A nanobody series against an ABM domain-containing protein

The target was an ABM domain-containing protein from Myxococcota, possibly a single domain of it. All structures and changes in binding described here were computed, and none was measured.

Target sequence: MFGLFGTFVAVEGQREALTSKLLKVAELMEAVPACLLYVVSTSASQPDVVSVTEVWKDETAHGASLSMPGVRDLIRSTMPLVSSVPESTRFTPVGGKGLASLAGASNDAK

Starting nanobody: QVQLVESGGGLVQAGGSLRLSCAASGFTTDFNFDYWYRQAPGKEREWVAAIFSFSGRTRYADSVKGRFTISRDNAKNTVYLQMNSLKPEDTAVYYCNVIELIGFYDRERYWGQGTQVTVSA

Folding the sequences together gives this model.
């Protein structure tokens, strides 16, 4: 498994628009079995921040998704809404509540 | 292969102007953030200016605000730094720097070879 925490800082006043773009990316991931989790979150204490939590079957599958039709267009339309280069932290999911369900569902998905 | 080539440096008297150019080629995407940095002898390289082409936003170091202007010609894939009201403390090697985004998070950072700017009193 491959995990990714992404952090986006919106241009002042644009957090809602940025969230909407990232939720459209999440909608595209519904058709991608190797994407096990794609959650868009906001923070009350950081009003310009939007975060994305991702879990993938492997890093190669994440990399392949960047070439999907629609994903590049969403990246292009999202970047005017961010005030800086997005940051990420890579992680390896090792266990915990909910993780076995993600792995089992992906392996059995067609 | 990505290449960044700076030009436009030279010798100028204090109060004068120069226009730097950074011609870029070889990127695999069009998702770029453009910067100028400078390094004076014996000092660390410091950030000078940034342009975020997708939003058109620009940012400047306090030491150059009101005197320097960063701009971009997307058709020529070239970034400019217009430097006005130059001071001897602006003397440095000026570097263009580009961050190419691969997707949202992955990035490649590229540097030019630098161009010398010398401002005489």
């Amino acid at each position: 498994m491959f995990g990714l925490f992404g952090t986006f800082v919106a241009v002042e006043g644009q957090r809602e628009a940025l969230t909407s773009k990232l939720l459209k990316v999440a909608e595209l991931m519904e058709a991608v079995p190797a994407c096990l989790l794609y959650v868009v979150s906001t923070s009350a204490s950081q009003p310009d921040v939007v975060s994305v939590t991702e879990v993938w079957k492997d890093e190669t599958a994440h990399g392949a998704s960047l070439s999907m039709p629609g994903v590049r267009d969403l990246i292009r339309s999202t970047m005017p809404l961010v005030s800086s280069v997005p940051e990420s932290t890579r992680f390896t999911p090792v266990g915990g509540k909910g993780l076995a369900s993600l792995a089992g569902a992906s392996n059995d998905a067609k | 292969q990505v290449q960044l080539v700076e030009s436009g440096g030279g010798l100028v008297q204090a109060g004068g102007s120069l226009r730097l150019s950074c011609a870029a080629s070889g990127f695999t995407t069009d998702f770029n953030f453009d910067y100028w940095y400078r390094q004076a002898p014996g000092k660390e390289r410091e950030w000078v200016a940034a342009i975020f082409s997708f939003s058109g936003r620009t940012r400047y170091a306090d030491s150059v605000k009101g005197r320097f202007t960063i701009s971009r010609d997307n058709a020529k894939n070239t970034v400019y730094l217009q430097m006005n009201s130059l001071k001897p403390e602006d003397t440095a090697v000026y570097y263009c720097n580009v961050i190419e985004l691969i997707g949202f998070y992955d990035r490649e950072r590229y540097w030019g070879q630098g161009t010398q700017v010398t401002v005489s009193a």

Residues are numbered sequentially along each chain, not by an antibody scheme. In the starting model, the binder's CDR3 set Phe104 among target Phe8, Leu22, Val25, Ile75, Thr78 and Met79, and laid Tyr105 across neighbouring strands. CDR1 and CDR2 covered the target's helical stretch from Ile75 to Pro80 and nearby loop residues. Binder Asp30, Asp106 and Arg107 formed salt bridges with target Arg76, Arg90 and Glu87, respectively. Each candidate was built on, and compared with, the best design so far, termed the incumbent.

(1) Predicted affinity for the Phe31Met, Phe54Ala, Ser55Thr and Gly103Ile variant went down. Binder Phe31 had rested on target Ile75 and Arg76, and Phe54 on Met79 and Pro80, while the other two positions were peripheral. The candidate could not be placed reliably, and no single swap could be blamed.

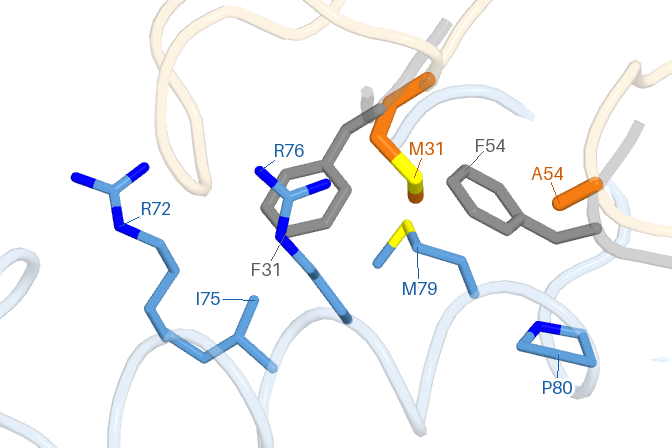
Phe31Met and Phe54Ala beside target Arg72, Ile75, Arg76, Met79 and Pro80, with old side chains gray, new ones orange and target residues blue. Dashes in these pictures mark polar contacts in a single prediction; the description keeps to bonds found in a majority of the models.

(2) Introduced into the binder, Tyr105Phe gave an improved predicted affinity. Removing the hydroxyl cost this CDR3 residue its hydrogen bond to target Glu54, but the ring stayed against Leu4, Gly6, Phe8, Pro86 and Ser88. It added contact with Glu87 and a backbone hydrogen bond to Arg90, and binder Asp106 reached target Leu66. The hydroxyl may not have repaid the cost of burial in this largely nonpolar site. The candidate became the incumbent.

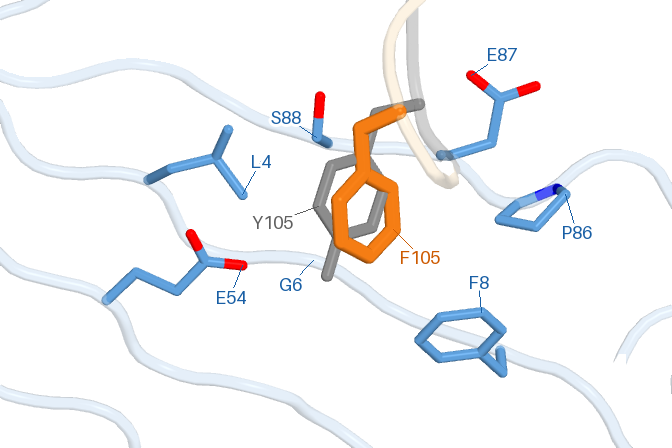
Tyr105Phe with target Leu4, Gly6, Phe8, Glu54, Pro86, Glu87 and Ser88.

(3) Swapped into the incumbent, Thr29Lys, Tyr35Phe, Leu101Phe and Phe104Met severely impaired predicted binding. No dependable pose emerged. Binder Thr29 and Tyr35 had only grazed the target, and Leu101 had lain against target Met79. Replacing the well-enclosed Phe104 ring with a flexible chain was a plausible cause, though it was not tested alone.

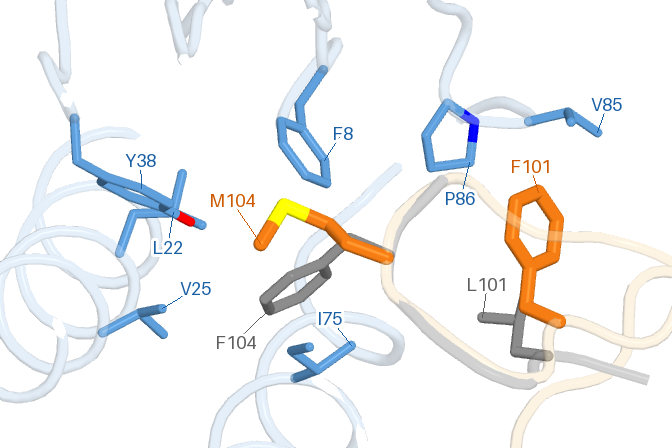
Phe104Met and Leu101Phe near target Phe8, Leu22, Val25, Tyr38, Ile75, Val85 and Pro86.

(4) Carrying Phe104Tyr, the binder was about unchanged in predicted binding. The ring kept its hydrophobic pocket, apart from target Met79, and the new hydroxyl found hydrogen-bond partners in Thr78 and the Leu74 backbone. Binder Phe52 and Phe54 lost touch with target Ser83 and Pro80, respectively, which may have offset the gain. The swap was not kept.

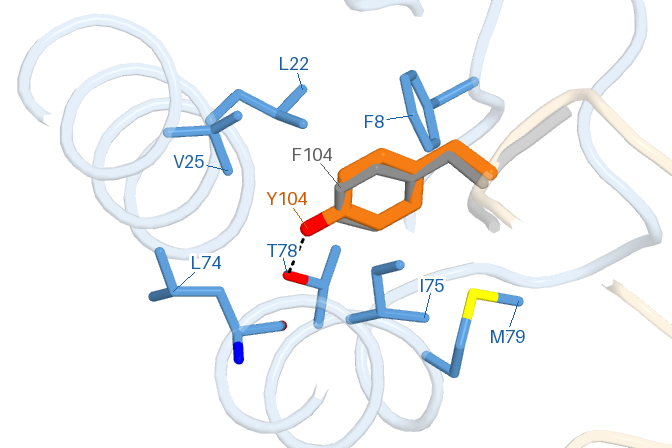
Phe104Tyr among target Phe8, Leu22, Val25, Leu74, Ile75, Thr78 and Met79.

(5) Asp30Tyr and Phe54Val, when placed in the incumbent, left predicted binding about where it was. Binder Asp30 by then only brushed target Arg76, and tyrosine found no lasting partner. Val54 retained target Pro80 but not Met79, with small gains and losses elsewhere. A large ring at position 54 appeared dispensable, but the incumbent stood.

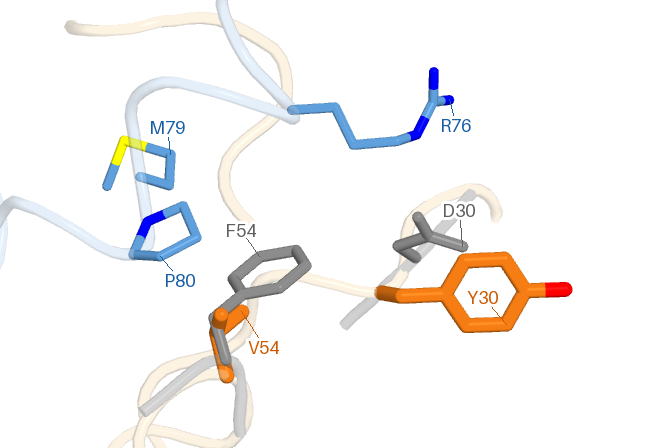
Phe54Val and Asp30Tyr beside target Arg76, Met79 and Pro80.

(6) Phe52Asn in the binder was expected to leave affinity essentially intact. This CDR2 position traded packing against target Ser83 for a hydrogen bond to the Val82 backbone. A small amide suits exposed loop backbone, but the exchange seemed to be an even one and was not adopted.

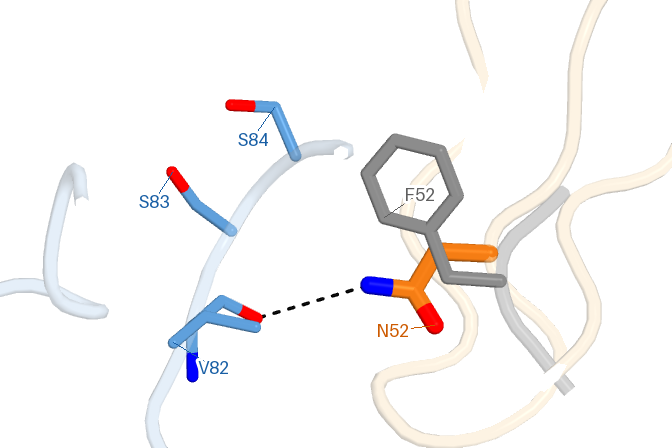
Phe52Asn next to target Val82, Ser83 and Ser84.

(7) Predicted affinity for the Asp30Ala, Ile102Phe, Phe104Met and Phe105Gly variant fell sharply. The model gave no trustworthy placement. Binder Asp30 and Ile102 had been marginal, whereas Phe104 had filled the pocket beside the target's helices and Phe105 had covered its strands. Losing both rings probably removed the core of the interface.

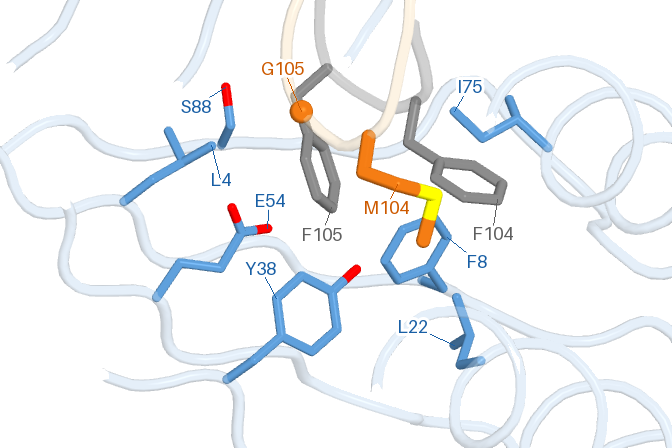
Phe104Met and Phe105Gly with target Leu4, Phe8, Leu22, Tyr38, Glu54, Ile75 and Ser88.

(8) Introduced into CDR2, Ser55Glu gave a predicted affinity that was roughly conserved. The serine had made no stable contact, and the longer glutamate reached target Pro80 without forming a salt bridge. Binder Arg57 gave up target Val11 for a hydrogen bond to the Val82 backbone. These shifts appeared to cancel, and the incumbent remained.

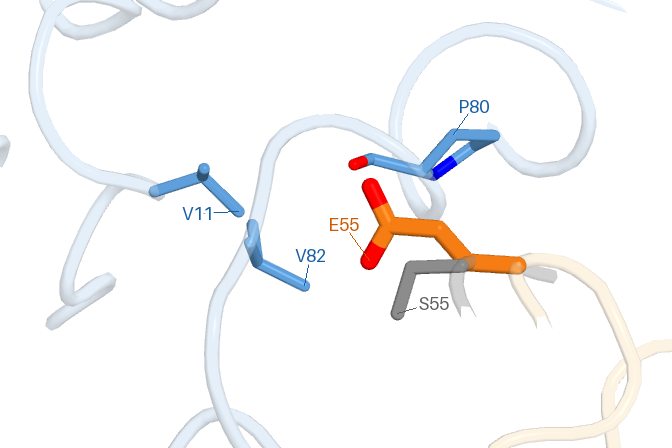
Ser55Glu near target Val11, Pro80 and Val82.

(9) Swapped into the incumbent, Phe33Ser, Phe52Trp, Phe54Tyr and Gly103Val greatly weakened predicted binding. The complex could not be modelled with confidence. Serine was too small to replace binder Phe33 over target Met79, Ser84 and Val85. The other swaps added bulk near target Ser83, Pro80 and Ile75, so either lost packing or crowding could have been responsible.

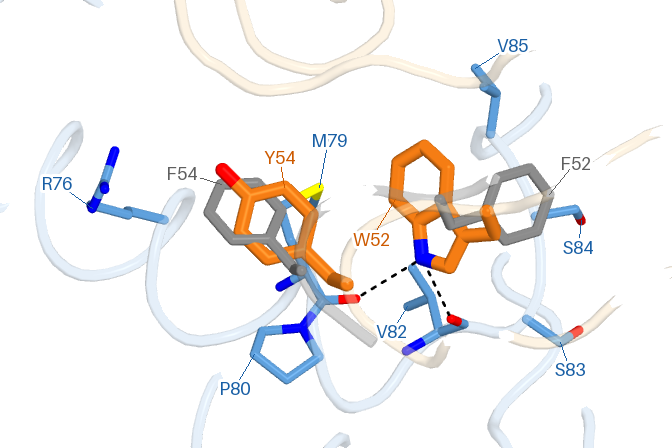
Phe52Trp and Phe54Tyr along target Arg76, Met79, Pro80 and Val82 to Val85.

(10) Carrying Phe54Ala and Arg57Tyr, the binder was improved in predicted binding. Alanine still touched target Met79 and Pro80, and Tyr57 added Ser83 to the existing Val11 contact. Binder Ser55 now met target Pro80 and hydrogen-bonded to the Val82 backbone, although Leu101 drew away from Met79. CDR2 may have settled closer to the target, but the two contributions were not separated. Both swaps entered the incumbent, showing that Ala54, also present in candidate 1, could be accommodated.

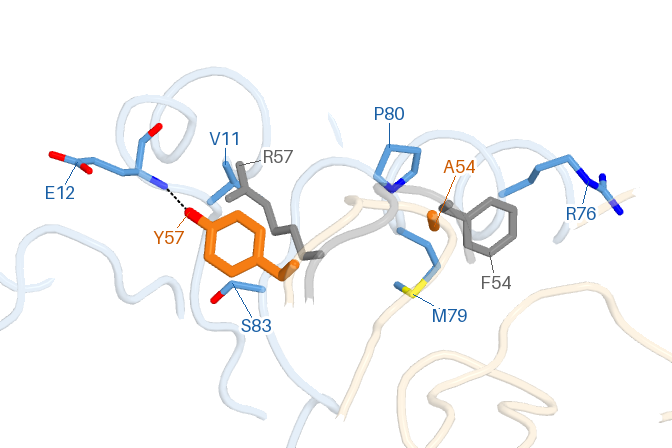
Phe54Ala and Arg57Tyr with target Val11, Glu12, Arg76, Met79, Pro80 and Ser83.

(11) Phe52Thr, Ser55Arg, Phe105Val and Arg107Gln, when placed in the incumbent, shifted predicted binding very unfavorably. The pose became uncertain. Binder Phe52 had no longer been engaged, but the other swaps replaced the serine bonded to target Val82, the ring on the strands and the charge paired with target Glu87. Any of these could have contributed.

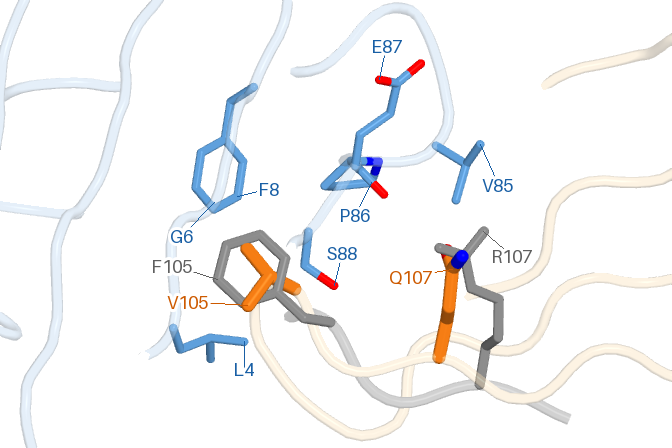
Phe105Val and Arg107Gln beside target Leu4, Gly6, Phe8 and Val85 to Ser88.

(12) Phe33Gln, Phe52Tyr, Gly103Ile and Phe104Trp together were expected to lower affinity greatly. No reliable arrangement was found. Tryptophan may have overfilled the pocket at target Phe8 and Leu22, and glutamine replaced a ring that had covered Ser84 and Val85. As in candidates 1 and 9, binder Gly103 took a branched side chain, which might have strained the CDR3 turn.

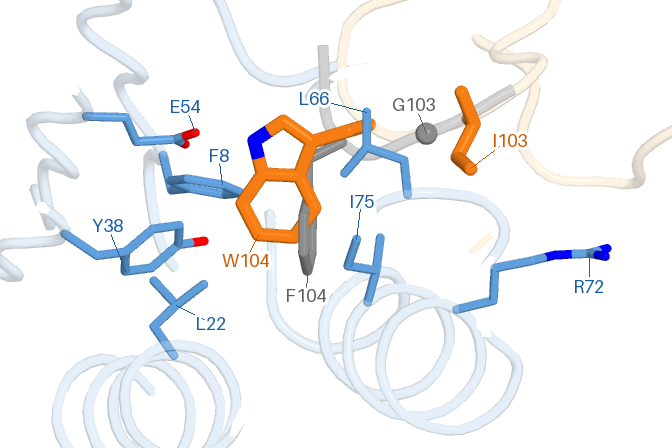
Phe104Trp and Gly103Ile near target Phe8, Leu22, Tyr38, Glu54, Leu66, Arg72 and Ile75.

(13) Predicted affinity for the Phe52Asn, Leu101Met, Phe104Tyr and Arg109Glu variant went up. Binder Asn52 hydrogen-bonded to the backbone of target Met79 and Val82, while Ser55 lost its bond to Val82. Met101 lay against target Met79 and Val85, which leucine had only skimmed. Tyr104 bonded to Thr78 and the Leu74 backbone, this time keeping Met79, and position 109 stayed out of contact. Asn52 and Tyr104 had each been neutral in an earlier incumbent, so the gain may have come from the other swaps or from the new context. All four were carried forward.

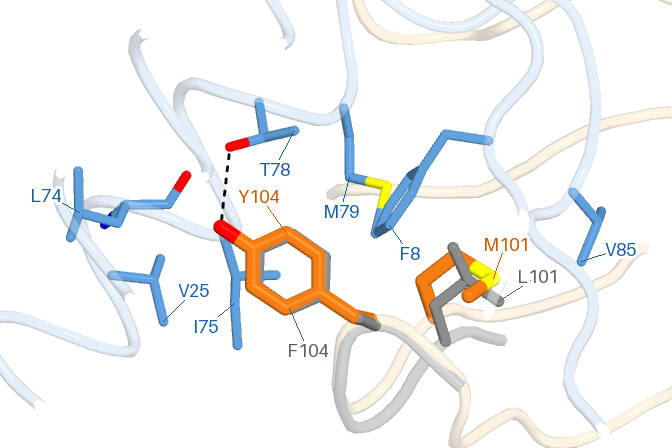
Phe104Tyr and Leu101Met among target Phe8, Val25, Leu74, Ile75, Thr78, Met79 and Val85.

(14) Introduced at the base of CDR3, Ile99Val gave a predicted affinity that was about the same. Both side chains touched target Val85, suggesting that the extra methyl group of isoleucine mattered little. The incumbent kept Ile99.

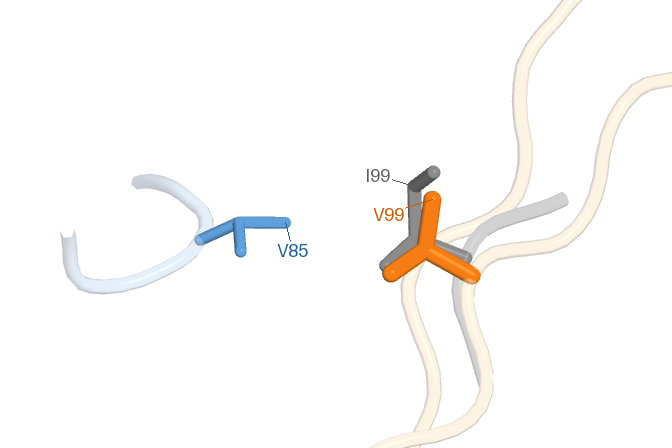
Ile99Val against target Val85.

(15) Swapped into the incumbent, Arg59Gly strongly impaired predicted binding. Binder Arg59 had hydrogen-bonded to the backbone of target Ser83, and glycine made no lasting contact. This lone swap marked the position as important. The loss seemed large for that bond alone, so glycine may also have loosened the strand supporting CDR2.

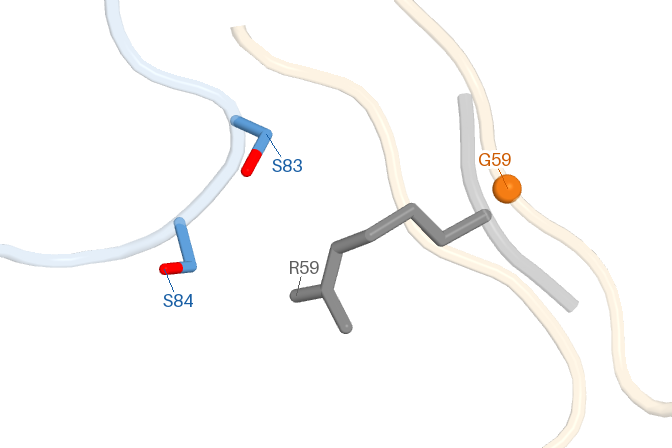
Arg59Gly beside target Ser83 and Ser84.

(16) Carrying Thr28Asp, Asn32Ala, Ser53Leu and Ser55Asn, the binder was greatly improved in predicted binding. In CDR1, previously unengaged position 28 formed a salt bridge with target Arg76. Binder Asn55 kept the Pro80 contact and added hydrogen bonds to the backbone of target Pro80 and Val82, while Phe31 lost contact with Met79. Ala32 and Leu53, like their predecessors, stayed off the target. The new polar links were the likeliest explanation, although indirect effects on loop shape were possible. The set became the incumbent.

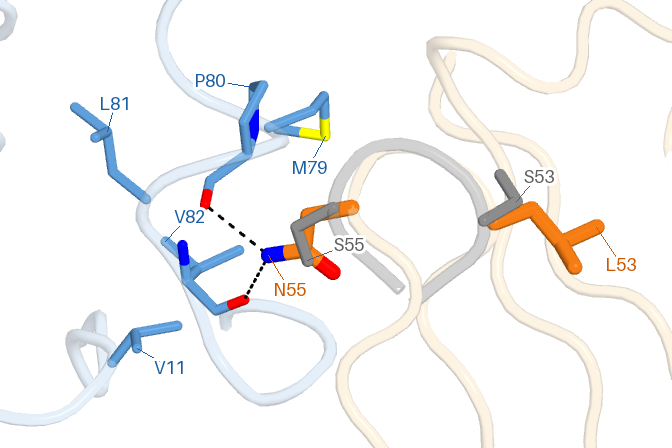
Ser55Asn and Ser53Leu near target Val11 and Met79 to Val82.

(17) Phe31Tyr, Asn55Arg, Tyr57Val and Phe105Leu, when placed in the incumbent, shifted predicted binding far downward. Binder Tyr31 gained hydrogen bonds to target Arg76 and the Arg72 backbone. However, Arg55 reached target Val11 but lost the bond to Val82, Val57 left Val11 and Ser83, and Arg59 released the Ser83 backbone. Leu105 covered less of the strands, losing Val52, Pro86, Glu87 and the backbone bond to Arg90. These losses apparently outweighed the gains, and the candidate was set aside.

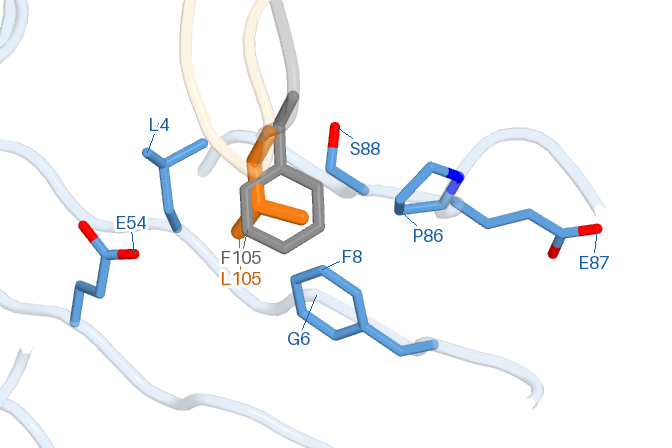
Phe105Leu with target Leu4, Gly6, Phe8, Glu54, Pro86, Glu87 and Ser88.

Candidate 16 was the best overall, combining the swaps from candidates 2, 10, 13 and 16. Its interface was modelled confidently, and its predicted binding was far better than at the start.

Final nanobody: QVQLVESGGGLVQAGGSLRLSCAASGFDTDFAFDYWYRQAPGKEREWVAAINLANGYTRYADSVKGRFTISRDNAKNTVYLQMNSLKPEDTAVYYCNVIEMIGYFDREEYWGQGTQVTVSA

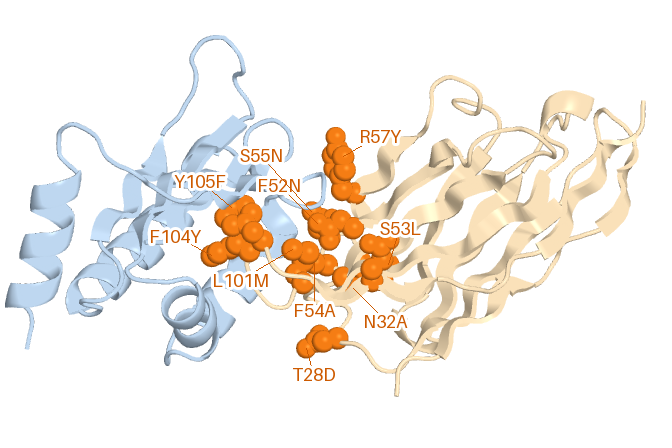
The final complex, with the target pale blue, the binder pale orange and side chains that differ from the start as orange spheres.

The predictions favored two aromatic anchors in CDR3: phenylalanine or tyrosine at 104, in the pocket lined by target Phe8, Leu22, Val25 and Ile75, and phenylalanine at 105, across the strands. Around them, the preferred binder had nonpolar Phe31, Phe33, Ile99 and Met101 covering target Ile75, Met79 and Val85. In CDR2, it had a small residue at 54, tyrosine at 57, and Asn52, Asn55 and Arg59 bonding to target backbone between Met79 and Ser83. Aspartates at 28, 30 and 106 paired with target Arg76 and Arg90.

The clearest change to avoid was removing Arg59. Non-aromatic residues at 104 or 105, tryptophan at 104, branched residues at 103, polar residues at 33 and arginine at 55 appeared only in candidates with weaker predicted binding, though always alongside other swaps.